The starting design is a 90-residue helical minibinder that sits against a mostly helical patch of its target, a phage-type transcriptional regulator. All structures and binding outcomes here are computed predictions, not measurements.

Target sequence: MGINLKIFRIKKGLKQQELADRVGISRYYLSNLETGKANNPSNDLMIKLSRALDTTVEELFFSKED

Starting design: SNQEEDEYEDVVVKALLKLELKAFRRFQRKMKKAKSLKERVKVARKVLRLTKKDKKFRRLVKKIGIKRLAIIMFKIMKEIAKYGAEKLFQ

Predicted starting complex, target first:
């Protein structure tokens, strides 16, 4: 879950601060999402992140690994 | 320190994404089987040889050393294994 967010961000060429600014969250919160220390983003935030990274909520947040 | 570690991971991820998928999977399997830091360092050195044109990755190795690099690389490869690599290596 979290590593997917980091990888999609990197593929878009975005720094953490840049993505955080686009979706209206702190860089610290984005770091916690990418590392799995936080895993409870709002539905609105999940949509904003998916749109910013040109992917789906499923790809970013709902891994099939389990 | 949190920001610093995130930046190091970004550099490592970028370097790994430059590998062909088959090579990444081979190194990922070797990292999983490695029983010691010495063995993980051997894998990391092989990745470095295949990514030697990545200037940021080379500077990172000089800054933090091969042992710390191998630890970060192992962590990242383990996390990617949970997801499946095909979609990530386009």
């Amino acid at each position: 879950m979290g590593i997917n967010l980091k990888i999609f961000r990197i593929k878009k060429g975005l720094k953490q601060q840049e993505l955080a600014d686009r979706v209206g969250i702190s860089r610290y919160y984005l770091s916690n999402l990418e590392t799995g220390k936080a895993n409870n983003p709002s539905n609105d935030l999940m949509i904003k992140l998916s749109r910013a990274l040109d992917t789906t909520v499923e790809e970013l947040f709902f891994s099939k690994e389990d | 320190s949190n920001q610093e570690e995130d930046e190091y991971e970004d550099v490592v991820v970028k370097a790994l994404l430059k590998l062909e998928l088959k090579a990444f999977r081979r190194f990922q399997r070797k990292m999983k089987k490695a029983k010691s830091l010495k063995e993980r360092v051997k894998v990391a050195r092989k990745v470095l040889r295949l990514t030697k044109k990545d200037k940021k990755f080379r500077r990172l190795v000089k800054k933090i050393g091969i042992k710390r690099l191998a630890i970060i690389m192992f962590k990242i490869m383990k996390e990617i294994a949970k997801y499946g690599a095909e979609k990530l290596f386009q």

On the binder's first helix, D6 and D10 form salt bridges with basic target residues, while V13, K14 and L17 lie against target I10 or I7. From the other end of the binder, E79, I80, Y83 and L88 cover target I3, N4 and I7. Each trial mutates the best design so far, called the template, and is judged against it.

Trial 1 tries D10W, and predicted binding drops sharply. Binder D10 pairs with target K6 and R9 and rests on I10, whereas the tryptophan variant cannot be placed reliably. Lost charge and added bulk probably both hurt.

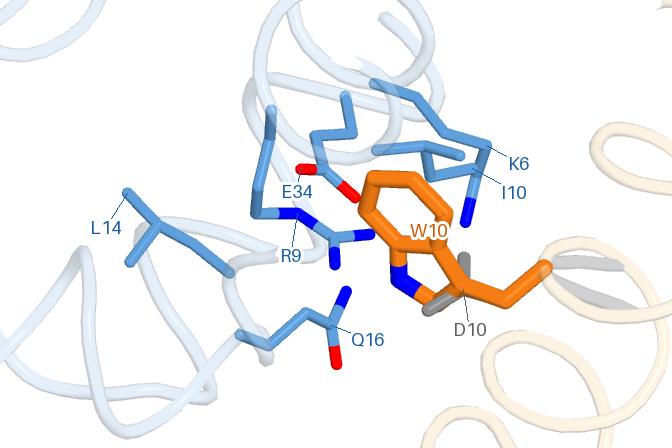
D10W laid onto the earlier pose, with the old side chain gray, the new one orange and target residues, including K6, R9 and I10, blue. The close-ups each come from a single predicted structure, whose polar contacts are dashed; the text goes by what most predictions agree on, which may be fewer bonds.

In trial 2, G84N should raise affinity, according to the model. The binder's loop glycine only grazes target E65, but asparagine settles against it and makes a backbone hydrogen bond. Binder I80 also reaches target I3, and binder Y83 bonds to the backbone of target M1, suggesting a better-seated loop. This variant becomes the template.

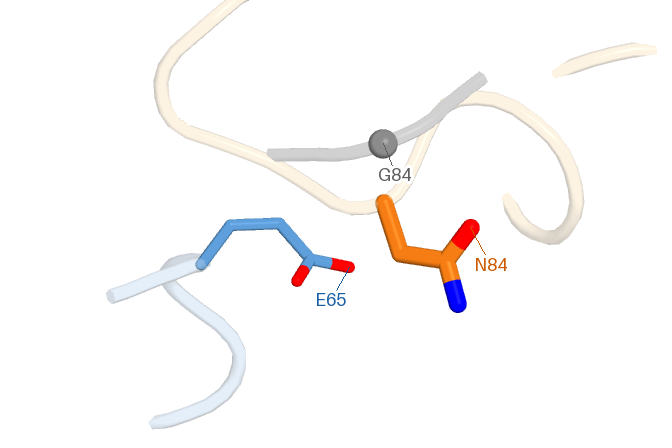
G84N beside target E65.

Trial 3 carries R49K and roughly matches the template in predicted binding. Neither side chain at this helix 3 position steadily contacts the target. Binder L88 slips off target F8 at no evident cost, and the template stays.

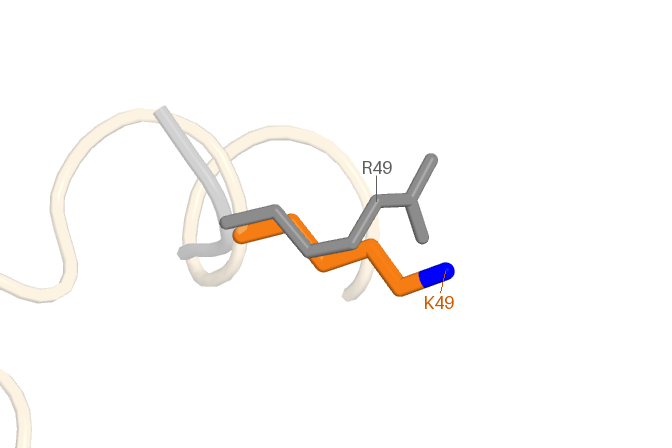
R49K, with no target residue close enough to draw.

In trial 4, V43I+R49K leaves modelled binding essentially unchanged. Both helix 3 positions lack lasting target contacts before and after, which likely explains the indifference. Neither mutation is kept.

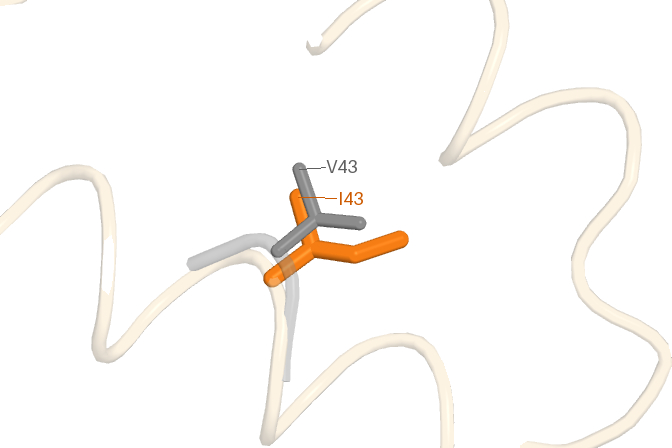
V43I, with no target residue within drawing range.

For trial 5, D6Q, the predicted effect on binding is strongly unfavorable. Binder D6 hydrogen-bonds to target Q16 and S31 and forms a salt bridge with R27. Glutamine keeps Q16 and finds target K6, but gives up S31 and R27. A neutral hydrogen bond appears to be a poor substitute for the charge pair.

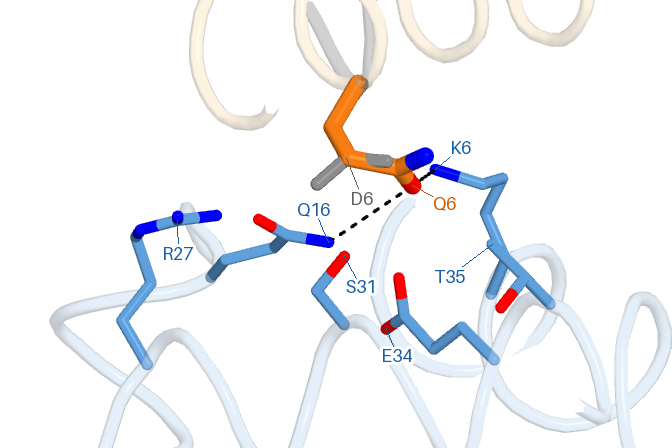
D6Q among target K6, Q16, R27 and S31.

If N2S+V13E is made, as in trial 6, the binder is expected to bind far worse. Binder N2 has no stable contact in the template, while V13 rests on target I10. The variant has no dependable pose. A charge against that hydrophobic side chain is a plausible cause, though neither mutation is tested alone.

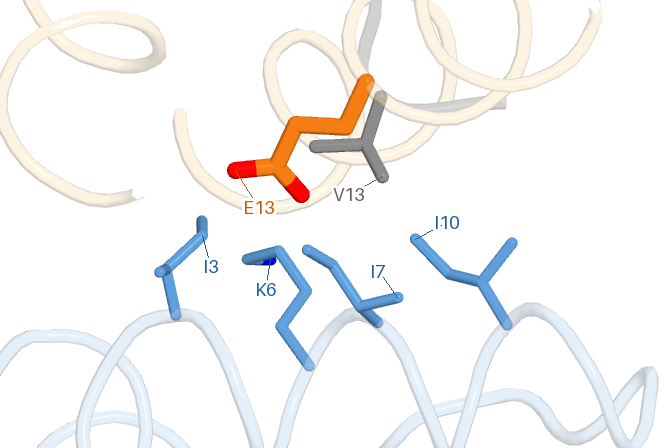
V13E laid onto the earlier pose, near target I3, K6, I7 and I10.

Trial 7 tries N84H, and predicted binding holds steady. Like asparagine, histidine lies against target E65 and hydrogen-bonds to it, so either polar side chain seems to serve. The template keeps N84.

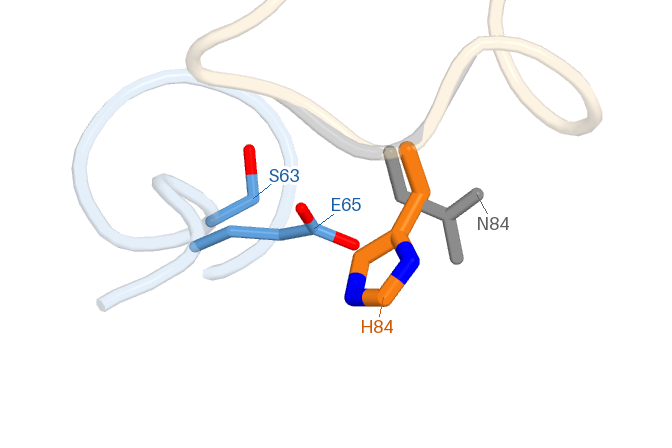
N84H beside target S63 and E65.

In trial 8, L88M should scarcely alter computed affinity. Methionine on helix 6 loses leucine's contact with target F8, but retains the packing against I7 and the backbone hydrogen bond to K11. Those appear sufficient, and L88 stays.

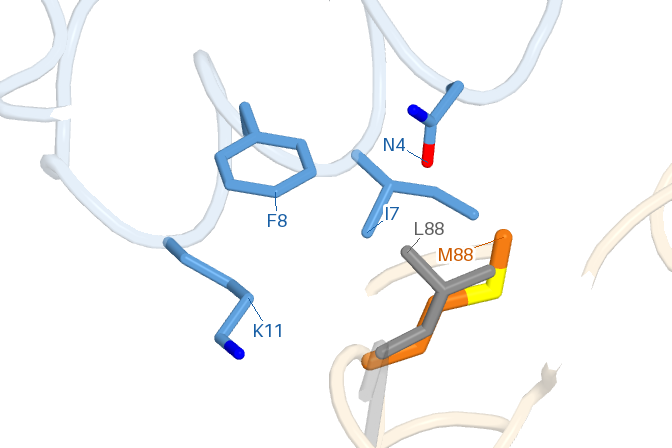
L88M near target I7, F8 and K11.

Trial 9 carries I80Y and falls far short of the template in predicted binding. Binder I80, on helix 5, spans target I3 and I7. Tyrosine touches only I7, and binder K87 loses its backbone hydrogen bond to target K11. The ring is probably too large to fit as the branched aliphatic side chain does.

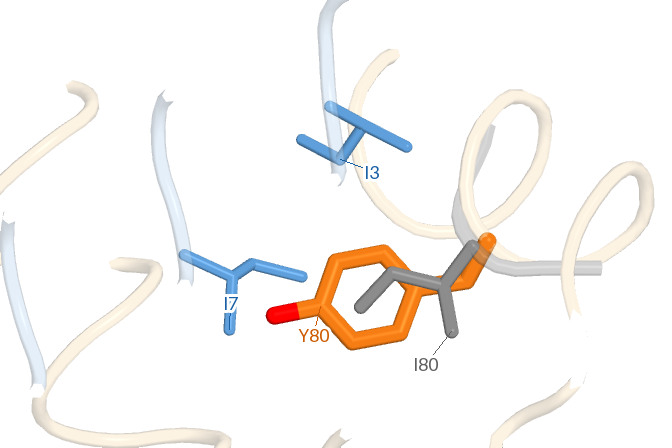
I80Y with target I3 and I7.

In trial 10, K14L+V41I boosts modelled binding. Leucine on helix 1 lies against target I10 as lysine did, and is plausibly a better partner for that nonpolar surface. Position 41, on helix 3, has no steady contact either way. Binder Y83 gains target S63, while the bond from binder K87 to target K11 and the contact of binder L88 with target F8 disappear. Neither mutation can be credited alone, and both enter the template.

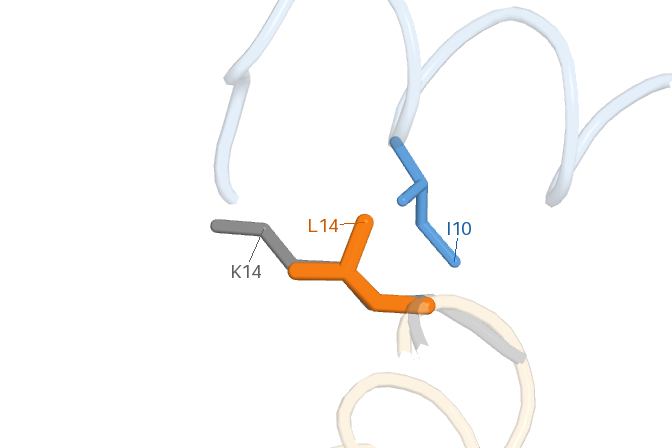
K14L beside target I10.

For trial 11, E79K, the predicted effect on binding is unfavorable. Both side chains reach from helix 5 to target I3, but the surroundings shift. Despite new contacts, including a salt bridge from binder E9 to target K6, binder S1, K82 and Y83 lose hydrogen bonds to target S31, E65 and M1, respectively. Reversing the charge may disturb how the binder sits.

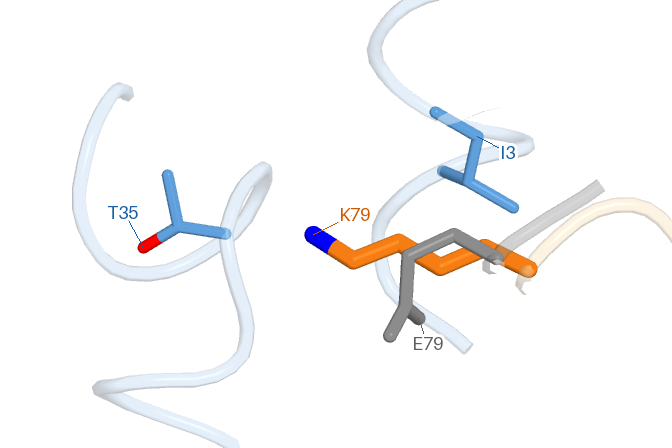
E79K near target I3 and T35.

If K87Y is made, as in trial 12, the binder is expected to bind worse. Lysine on helix 6 only brushes target K11, whereas tyrosine lies against target E59 and hydrogen-bonds to it. Other contacts appear too, but binder I80 leaves target I7 and binder S1 leaves target Y28. The gains may come at the expense of more useful packing.

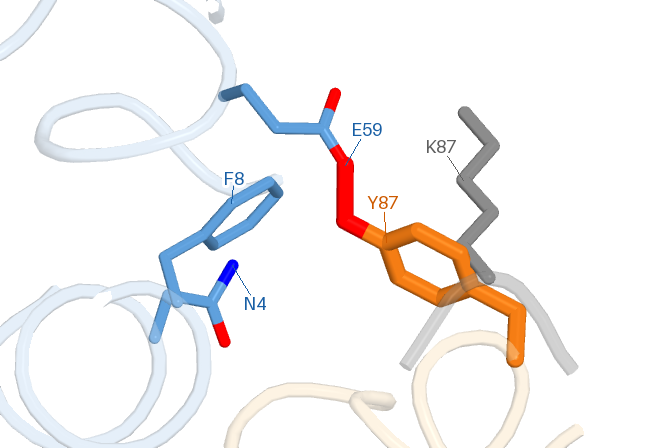
K87Y near target N4, F8 and E59.

Trial 13 tries R26K, and predicted binding stays level. This helix 2 position keeps its charge and has no persistent target contact with either residue. A new backbone hydrogen bond between binder Q90 and target K11 brings no clear benefit, so the template stands.

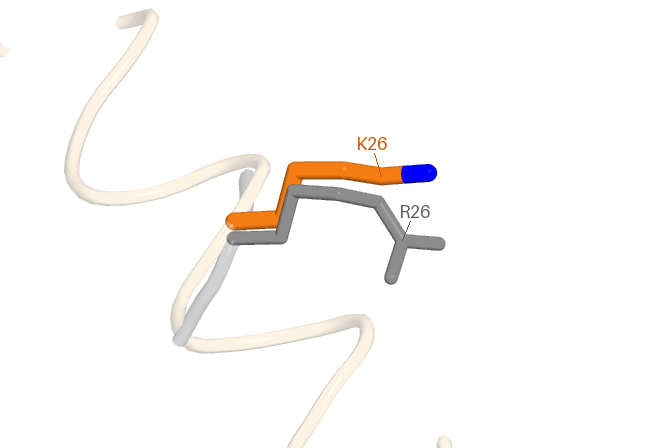
R26K, with no target residue near enough to show.

In trial 14, F57I should leave computed affinity about the same. Neither residue at this helix 4 position engages the target steadily. The salt bridge from binder E9 to target K6 appears again without evident gain, and the mutation is not kept.

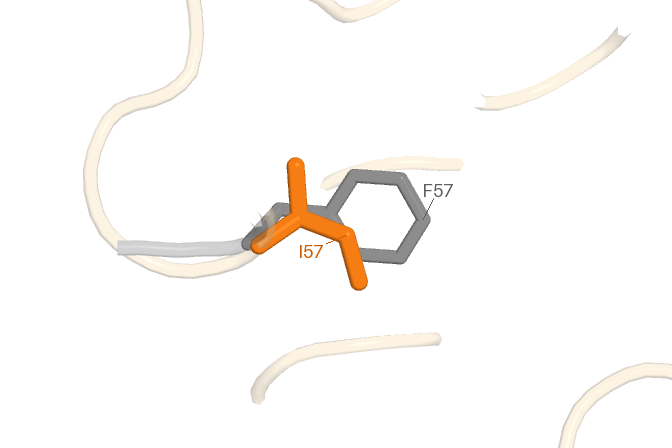
F57I, with no target residue close enough to draw.

Trial 15 carries E79K+K87Y and underperforms the template in predicted binding. Binder K79 still touches target I3, while Y87 lies against target F8 and E59 and makes a backbone hydrogen bond to K11. However, binder S1 loses target Y28 and S31, and binder K82 loses its backbone bond to target E65. Neither mutation rescues the other.

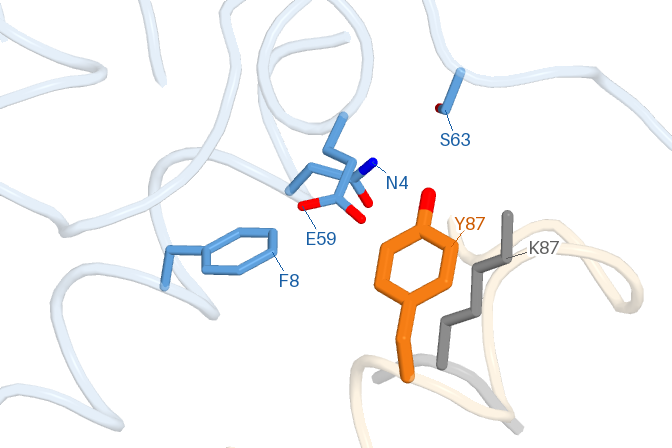
K87Y with target N4, F8, E59 and S63.

In trial 16, D10K greatly reduces modelled binding. The aspartate's salt bridges to target K6 and R9 are no longer possible, and no reliable pose emerges. Although target E34 is nearby and might welcome a lysine, the two basic residues seem to dominate. Together with D10W, this points to a need for negative charge.

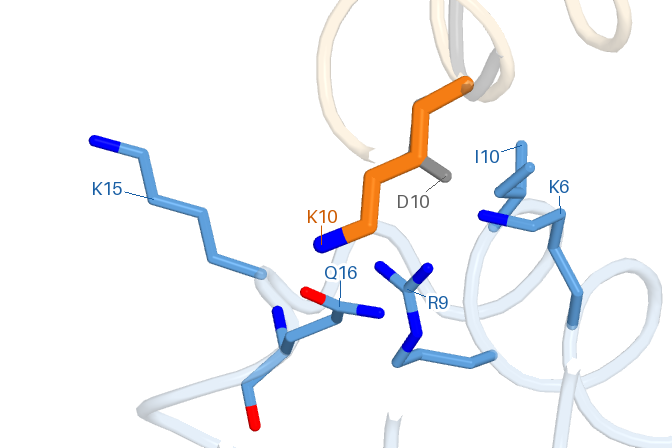
D10K laid onto the earlier pose, near target K6, R9 and I10.

For trial 17, Q3G, the predicted effect on binding is unfavorable. Glutamine on helix 1 leans on target R27, which glycine hardly reaches, and binder S1 loses its hydrogen bond to target S31. Glycine may also loosen the start of the helix.

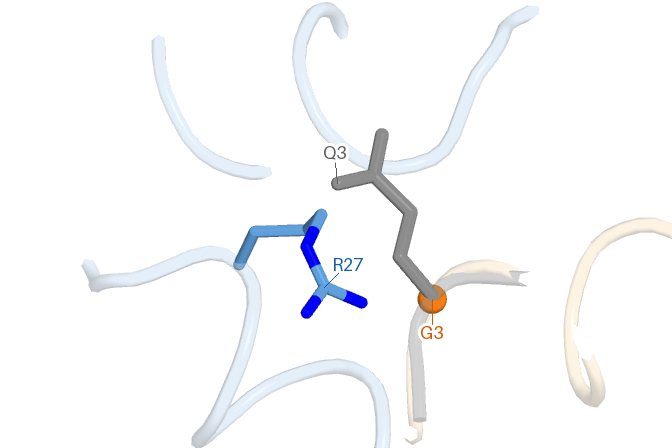
Q3G beside target R27.

If N84G is made, as in trial 18, the binder is expected to bind far worse. In this template N84 only skims target E65, so its direct contact hardly explains the size of the drop. With glycine that contact fades, and binder Y83 loses its hold on target M1 and I3. A more flexible loop probably positions Y83 less well, which fits both asparagine and histidine faring better here.

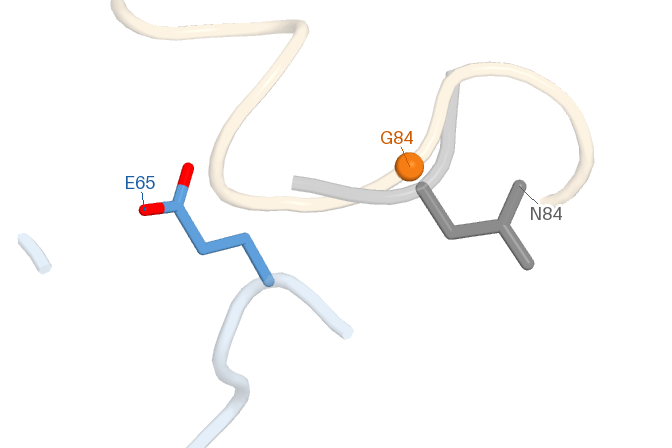
N84G beside target E65.

Trial 19 tries S1A+Y83F, and predicted binding drops steeply. Each mutation removes a hydroxyl from a loop residue. Alanine loses serine's side-chain hydrogen bonds to target R27 and S31, and phenylalanine loses tyrosine's bond to the backbone of target M1. Binder K82 also loses its backbone bond to target E65. Most packing survives, suggesting that the hydrogen bonds matter, though the cost cannot be divided between the mutations.

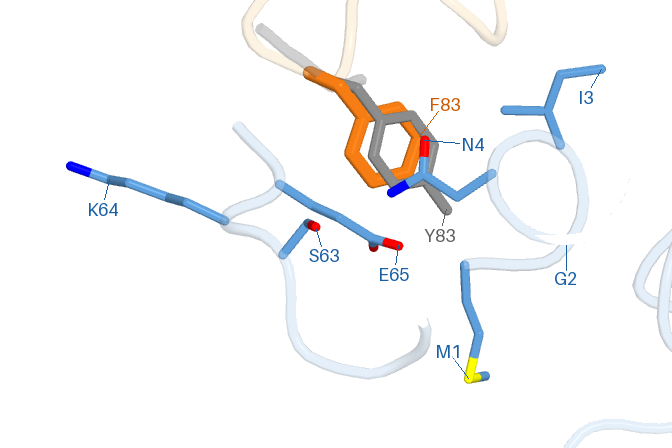
Y83F among target M1, I3, N4, S63 and K64.

The best design overall is the template from trial 10, carrying K14L+V41I+G84N. It is predicted to bind far better than the start, with a confidently modelled interface.

Final design: SNQEEDEYEDVVVLALLKLELKAFRRFQRKMKKAKSLKERIKVARKVLRLTKKDKKFRRLVKKIGIKRLAIIMFKIMKEIAKYNAEKLFQ

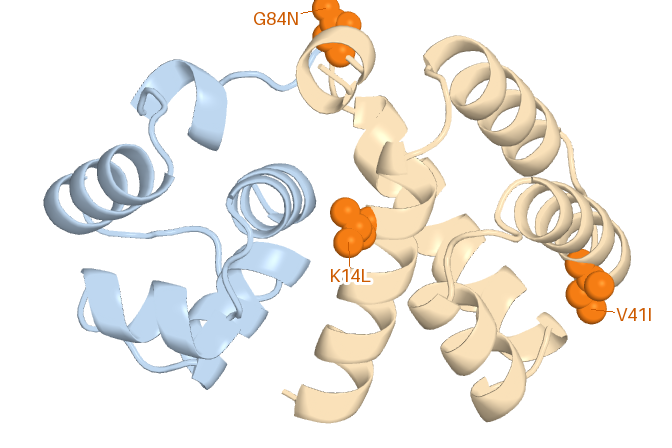
The final complex, with the target pale blue, the binder pale orange and side chains that differ from the start as orange spheres.

For this target, the predictions favor a binder with aspartates at 6 and 10, facing target R27 and the K6 and R9 pair. They favor aliphatic side chains over target I3, I7 and I10, supplied by binder V13, L14, L17 and I80, with leucine or methionine at 88. Around that core they prefer Q3, E79, and asparagine or histidine at 84, along with keeping the hydroxyls of S1 and Y83, which are tested only together. They disfavor removing either aspartate's charge, tyrosine at 80 or 87, lysine at 79, glycine at 3 or 84, and probably a charge at 13. The mutations tried away from the interface at 26, 43, 49 and 57 make little predicted difference.